# Substitutions in a minibinder against a GxxExxY protein

The target is the GxxExxY protein of Candidatus Falkowbacteria bacterium RIFOXYC2_FULL_36_12.

Target sequence: MGIVITKLQKTTKDYENMSVDKLIYKDLSYVLNGIVFQVFKYHGPGYREKTYCQSLGKLLKQNNISFEEQYKVPLTLYSEKLSNRYFDFIIDDKIVIEVKVGKRLYQKDFDQVTEYLKLSGYKLGLLVLFGSEKADIYRILNNI

Starting binder: MRETLKVSVFARDSYGQKYYFKLEGDPEDPLIDLAREAAETGDPELTDELLERVEERVEEASQ

Folding the sequences together gives this model.
Amino acid sequence: MGIVITKLQKTTKDYENMSVDKLIYKDLSYVLNGIVFQVFKYHGPGYREKTYCQSLGKLLKQNNISFEEQYKVPLTLYSEKLSNRYFDFIIDDKIVIEVKVGKRLYQKDFDQVTEYLKLSGYKLGLLVLFGSEKADIYRILNNI
Amino acid sequence: MRETLKVSVFARDSYGQKYYFKLEGDPEDPLIDLAREAAETGDPELTDELLERVEERVEEASQ
């Protein structure tokens, strides 16, 4: 069961912007978004996931950002969706990052990150797609 | 009502940021009601309000 909200554009009304001050981990997530876009700009499309992840790790180090690579889901987080799964990064013990390469993301990709957030208590995940024409980044929020 | 709804939401804010989250609650939960209305009308102001309130609720739950 789900609701899909279509793509939003700025309106012609004098609408107050959503407060960027209310974004969870606002400053860190903006830096991470920038790093993701830099990686795609440097490589372009068509590389394997490992290539993009190696470059992400290098830029994280260059920006003095603490992280863990290839995080294995702990056995104490019981879920069949997470069995035998490694997430690509945990940033500063705050943000989960999962990287995909391909033409699109699938519902299972969103569900995997969502379930991990639910079980672990992390507030925010970034699901990154390095696609054929652009990088896409989704903010995935813990259940409420 | 005693029903519990599970709602999956894909959204994009006015700056182009893409979101995914799940809401769980009864059908009369104001946040689920807002999500339903935003989806039905396509009103970008309702979507922006939804996203702001979701971020607030997630942050508050962690306090």

All structures and binding outcomes here are computed predictions, with no experiment behind them.

## Asp13 to Glu, Glu45 to Lys

How does binding shift with these two binder substitutions?

Result: Predicted binding drops sharply, and the mutant has no reliable pose. Neither Asp13 in the binder's first strand nor Glu45 in its second helix touched the target steadily, so the contacts do not explain the loss.

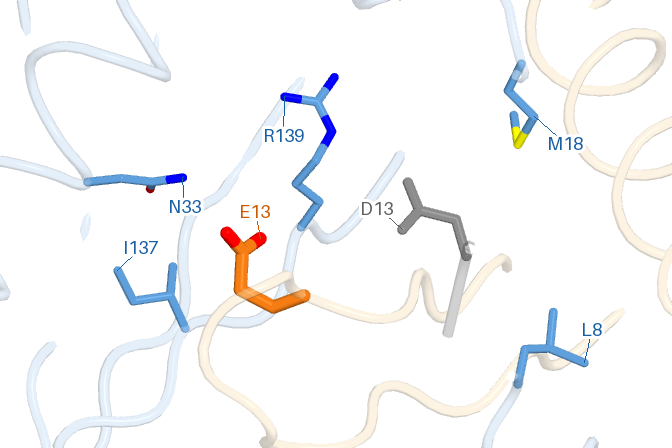
Asp13 to Glu overlaid on the earlier pose near target Asn33 and Arg139, with the old side chain gray, the new orange and target residues blue. Here and below, any dashes link polar atoms that lie close in one sampled model; the text counts only contacts that most of the models share.

## Tyr15 to Asn, Lys18 to Pro

Does this pair damage binding?

Result: No, predicted binding holds about steady, and the starting design stays. The binder's loop residue Tyr15 only grazed target Lys10. In the second strand, Pro18 gives up lysine's salt bridge to target Asp136 but still packs against target Tyr138 and keeps a backbone hydrogen bond with target Arg139.

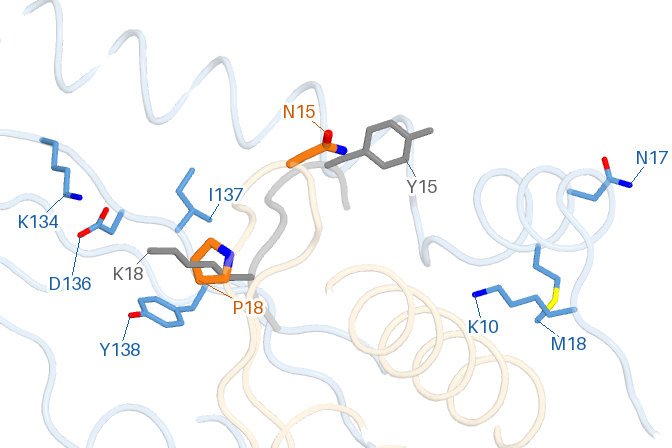
Lys18 to Pro and Tyr15 to Asn, with target Lys10, Asp136 and Tyr138.

## Thr4 to Ile, Ser62 to Met

How does this mutant fare against the best design so far?

Result: It fares better in the prediction, and both substitutions carry forward. Binder position 4, in a loop, makes no steady contact either way. Late in the second helix, Met62 trades serine's hydrogen bond to target Lys123 for packing across target Gly121, Tyr122, Lys123 and Asn142, and the pose shifts. The longer reach may help, though neither substitution is tested alone.

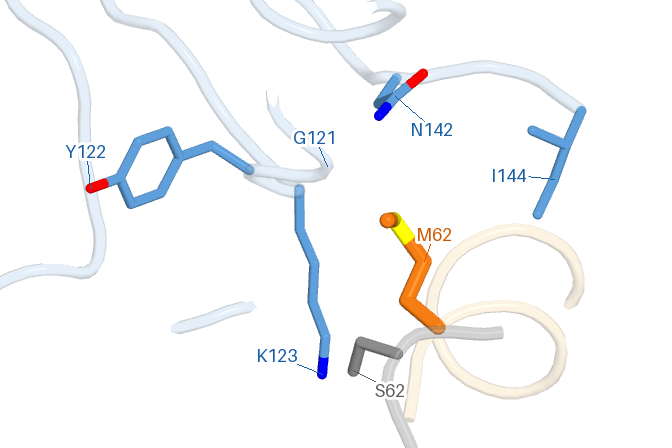
Ser62 to Met, with target Gly121, Tyr122, Lys123 and Asn142.

## Lys18 to Val, Gln63 to Arg

Do these substitutions impair binding?

Result: Yes, predicted binding is severely impaired. The binder's Val18 stays against target Tyr138 but cannot form the salt bridge to target Asp136, while the terminal Arg63 loses glutamine's faint contact with target Lys123. The binder moves, breaking the salt bridge from its Glu59 to that lysine.

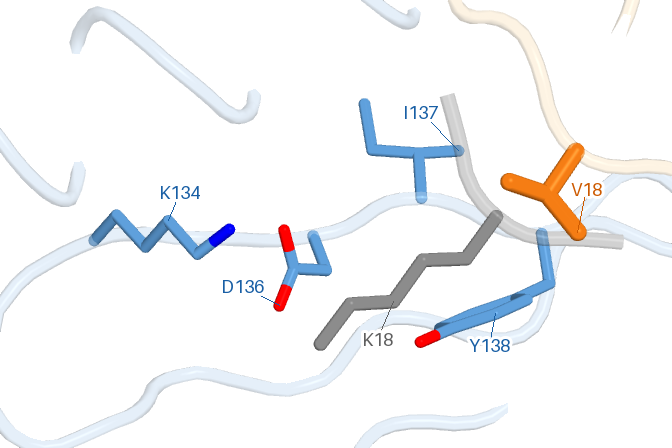
Lys18 to Val, with target Asp136 and Tyr138.

## Tyr19 to Ala, Tyr20 to Phe

What is this pair likely to do to binding?

Result: It is expected to diminish it greatly. Both sit in the binder's second strand. Ala19 is too small to replace tyrosine's packing on target Arg139 and Leu141. Phe20 still rests on target Phe110 and Ile140, but lacks the hydroxyl that bonded to target Gln107 and Asp111. Either loss could contribute.

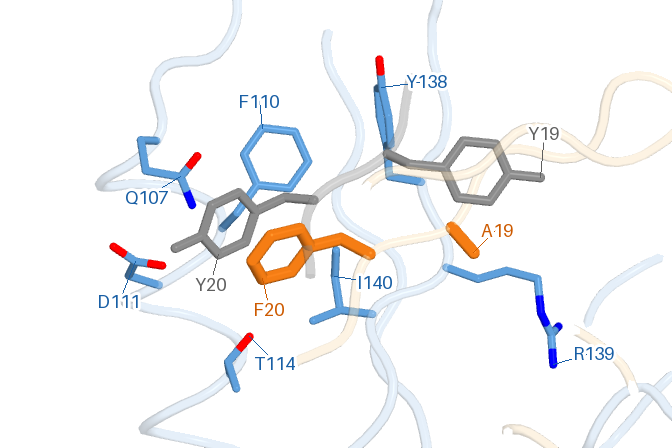
Tyr19 to Ala and Tyr20 to Phe, with target Gln107, Phe110, Asp111 and Arg139.

## Lys6 to Glu

How does this mutant compare with the best design so far?

Result: It is predicted to bind worse. Lys6, in the binder's first strand, had no steady partner, and glutamate only brushes target Met1 and Asn143. The pose shifts and binder Met62 leaves target Tyr122, but the contacts offer no clear cause.

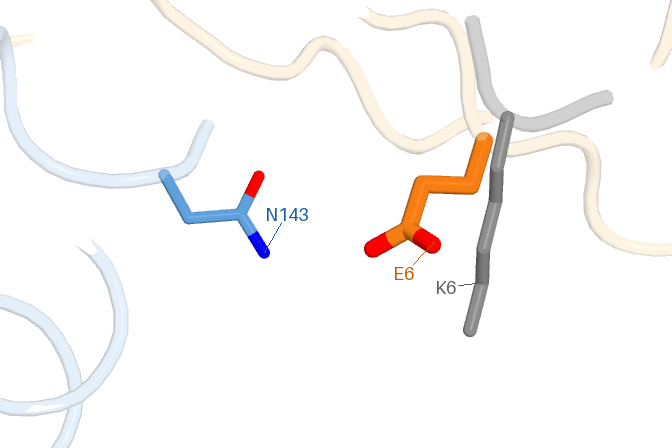
Lys6 to Glu, with target Asn143.

## Tyr20 to Asn, Glu56 to Tyr

Which way, if any, does binding shift?

Result: The prediction shifts steeply downward, leaving no dependable pose. The binder's helical Glu56 had no steady contact, whereas its Tyr20 combined aromatic packing with side-chain hydrogen bonds. Losing the ring is a plausible cause, but the new Tyr56 may also interfere.

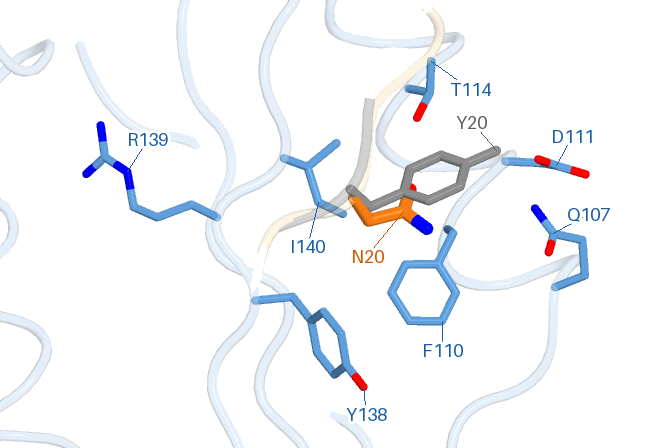
Tyr20 to Asn overlaid on the earlier pose, with target Gln107, Phe110 and Ile140.

## Tyr20 to Asn, Lys22 to Met

Does binding suffer with this pair?

Result: Yes, modelled binding suffers. The binder's Asn20 keeps its backbone hydrogen bonds and touches target Phe110, but no longer reaches target Gln107, Asp111 or Ile140. Further along the strand, uncharged Met22 forfeits lysine's salt bridge to target Asp111. Backbone pairing apparently cannot make up for these side-chain losses.

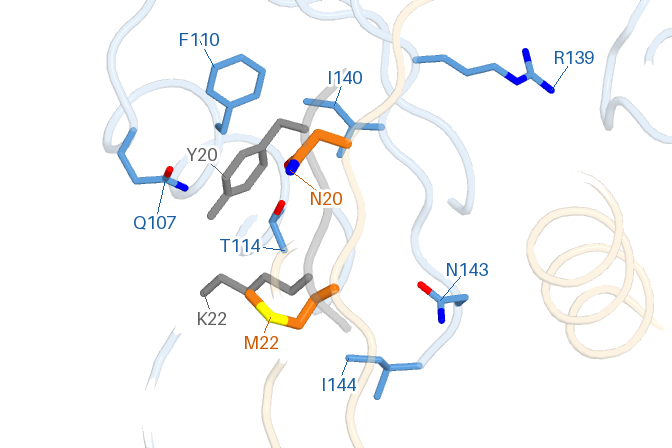
Tyr20 to Asn and Lys22 to Met, with target Gln107, Phe110 and Ile140.

## Lys18 to Pro

How does this substitution fare on its own?

Result: It fares far worse in the prediction. The binder's Pro18 again loses the salt bridge to target Asp136, but now the pose shifts, and binder Glu59 and Met62 lose contacts around target Lys123. Proline generally suits strands poorly, yet it was tolerated alongside Asn15 in the starting design, so its cost seems to depend on context.

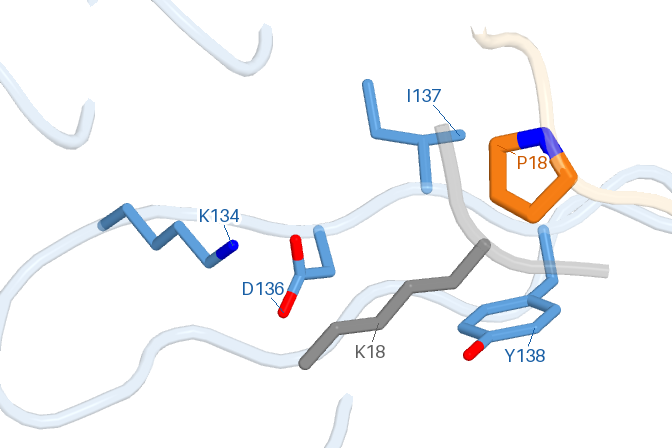
Lys18 to Pro, with target Asp136 and Tyr138.

## Lys18 to Leu, Met62 to Ser

Is binding impaired in this mutant?

Result: No, predicted binding is essentially intact, though the pair is not kept. The binder's Leu18 packs on target Tyr138 without the salt bridge, and Ser62 regains its hydrogen bond to target Lys123. Both changes may be mild, or a gain from leucine may offset the lost methionine packing.

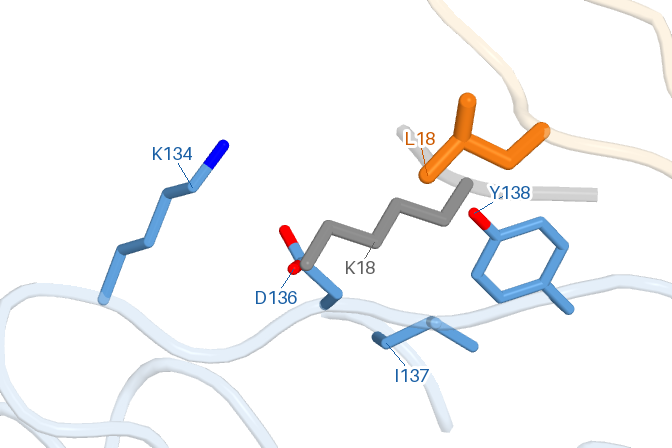
Lys18 to Leu, with target Lys134, Asp136 and Tyr138.

## Tyr19 to Arg, Phe21 to Leu

What is the likely effect on binding?

Result: A large loss is predicted. Both aromatic residues in the binder's second strand packed on target Leu141, and neither replacement does. Arg19 also puts a positive charge beside target Arg139. The pose shifts and binder Tyr20 loses its backbone bond to target Leu141, suggesting that these rings support the strand pairing.

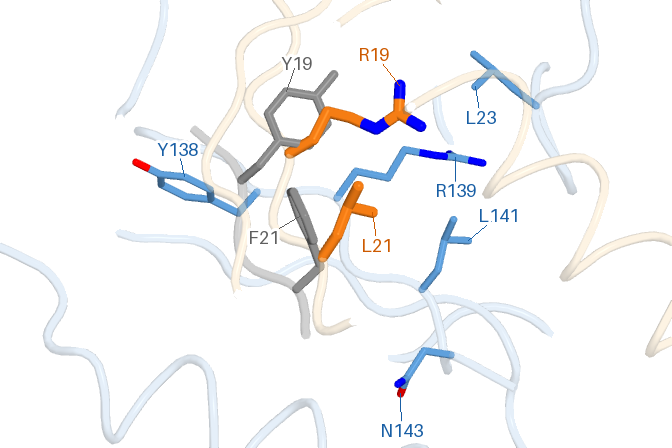
Tyr19 to Arg and Phe21 to Leu, with target Arg139 and Leu141.

## Glu55 to Arg, Arg57 to Trp

How does binding compare after these substitutions?

Result: It is modelled as far weaker. From the binder's second helix, Glu55 made a salt bridge to target Arg139, bonded to the backbone of target Ile24, and packed on target Leu23 and Leu141. Arg55 keeps only the Leu23 contact, probably because its charge is unsuited to the site. Trp57 also loses arginine's packing on target Ile144.

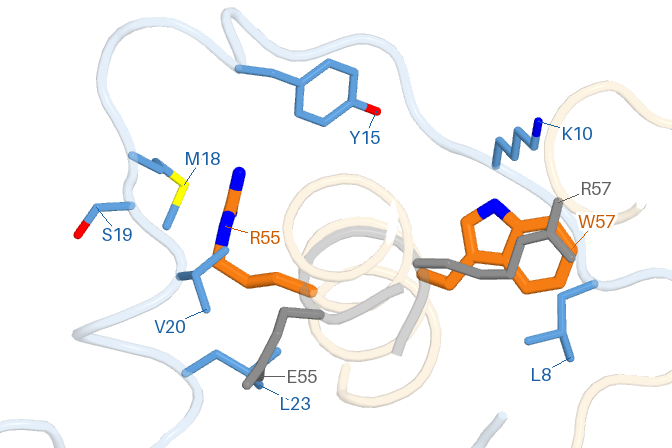
Glu55 to Arg and Arg57 to Trp, with the old binder overlaid on the new pose near target Val20 and Leu23.

## Val54 to Leu, Ala61 to Trp

Does binding shift with these larger side chains?

Result: It shifts downward in the prediction. In the binder's second helix, Leu54 loses valine's slight touch on target Leu141, while Trp61 adds target Asn143 to alanine's contact with target Ile144. Binder Glu59 and Met62 both lose contacts, so the extra bulk may unsettle the helix's fit.

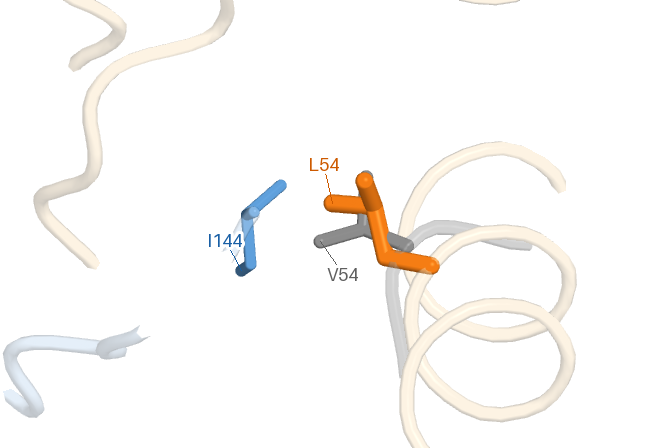
Val54 to Leu, with the old binder overlaid on the new pose near target Ile144.

## Leu5 to Pro

Does this substitution damage binding?

Result: No, predicted binding improves, and Pro5 joins the best design so far. Neither residue at this binder loop position touches the target steadily. Elsewhere, binder Glu59 gains packing on target Ile24 and binder Met62 leaves target Tyr122. Proline may stiffen the loop, but the contacts do not account for the gain.

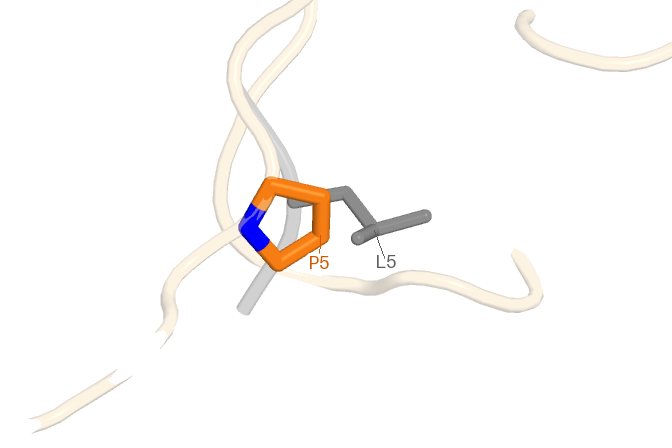
Leu5 to Pro, with no target residue close enough to draw.

## Ala61 to Ile

How does this mutant fare?

Result: It is predicted to fare worse. The binder's Ala61 packed against target Ile144, which the larger isoleucine only skims. Together with the tryptophan mutant, this suggests that a small, helix-friendly residue fits best here.

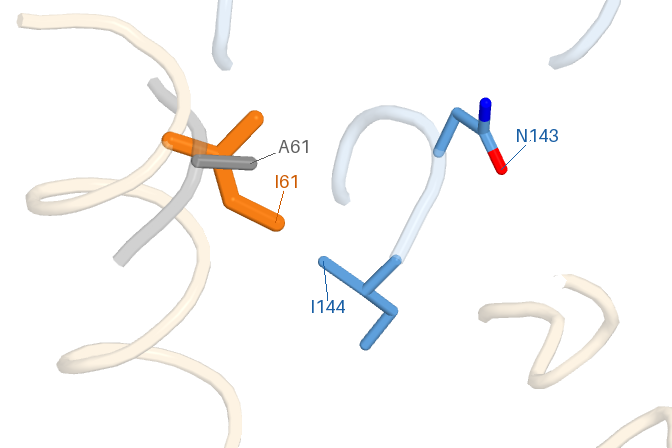
Ala61 to Ile, with target Asn143 and Ile144.

## Glu52 to Asn, Glu55 to Lys

Do these helix substitutions impair binding?

Result: Yes, computed binding is impaired. Binder position 52 grazes target Lys22 before and after. Lys55 packs along target Lys22, Leu23 and Ile24, but loses glutamate's hydrogen bond and its salt bridge to target Arg139. As with arginine, a positive charge seems a poor replacement.

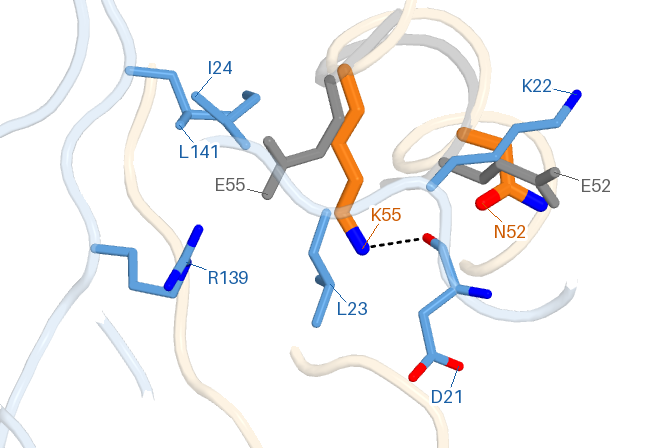
Glu52 to Asn and Glu55 to Lys, with target Lys22, Ile24 and Arg139.

## Arg57 to His, Glu59 to Gln

What are these substitutions likely to do?

Result: They are expected to diminish binding. In the binder's second helix, the shorter His57 scarcely reaches target Ile144, where arginine packed. Gln59 keeps glutamate's contact with target Ile24 but removes a charge. The pose shifts, and the two effects cannot be separated.

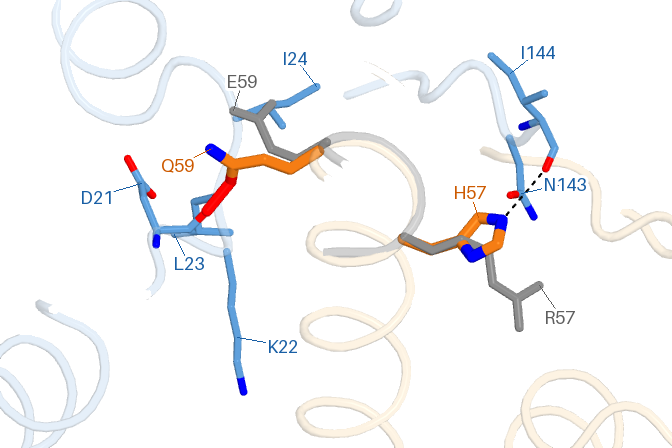
Arg57 to His and Glu59 to Gln, with the old binder overlaid on the new pose near target Ile24 and Ile144.

## Glu24 to Phe

How does this mutant compare with the best design so far?

Result: It is predicted to bind far worse, with no trustworthy pose. Glu24, in the binder's second strand, formed a salt bridge with target Lys118. Phenylalanine cannot, which suggests that this charge pair helps anchor the strand.

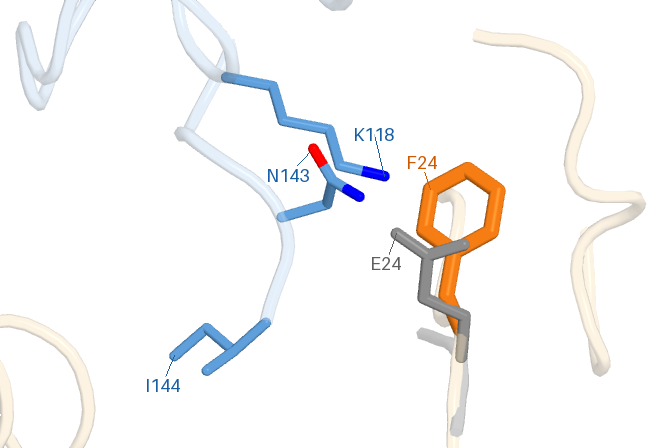
Glu24 to Phe overlaid on the earlier pose, with target Lys118.

## Lys6 to Glu, Lys18 to Leu

How does binding shift when these two are combined?

Result: Predicted binding shifts upward, and both are kept. The binder's Glu6 just brushes target Met1. Leu18 exchanges the salt bridge for packing on target Asp136, stays against target Tyr138, and removes a like charge near target Lys134. Binder Val9 gains contact with target Ile5, while binder Tyr20 loses its bond to target Asp111. Earlier, Glu6 alone hurt and Leu18 with Ser62 was neutral, so the gain may depend on the combination or on Pro5.

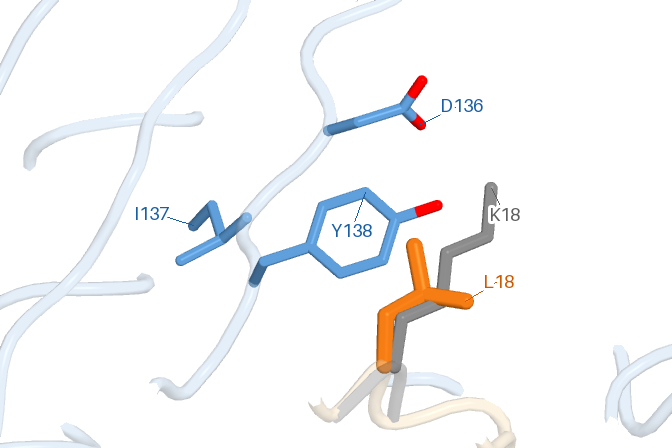
Lys18 to Leu, with the old binder overlaid on the new pose near target Asp136 and Tyr138.

## The final design

The best design overall carries Ile4, Pro5, Glu6, Leu18 and Met62. It has a confidently modelled interface and is predicted to bind far better than the start.

Final binder: MREIPEVSVFARDSYGQLYYFKLEGDPEDPLIDLAREAAETGDPELTDELLERVEERVEEAMQ

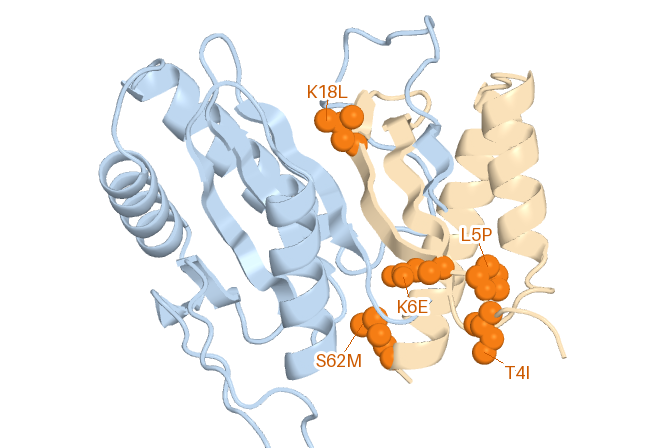
The final complex, with the target pale blue, the binder pale orange and the changed side chains as orange spheres.

## What this target wants

The predictions favor two binder strands paired with the target's backbone: Ser8 and Phe10 with target Ile3 and Ile5, and Leu18 and Tyr20 with target Arg139 and Leu141. They favor aromatic residues at binder positions 19 to 21, especially a Tyr20 that packs on target Phe110 and Ile140 and bonds to target Gln107. Binder position 18 can do without a charge when it is leucine.

Acidic residues are preferred at binder positions 24 and 55, facing target Lys118 and Arg139. Along the second helix, the favored set is a long Arg57 against target Ile144, a small Ala61, and Met62 beside target Lys123, although serine remains workable there.

The predictions argue against positive charges at binder positions 19 and 55, bulk at 61, and proline or valine at 18, though much of this evidence comes from paired substitutions. Positions with no steady target contact can also change predicted binding, so each needs checking in the design that will carry it.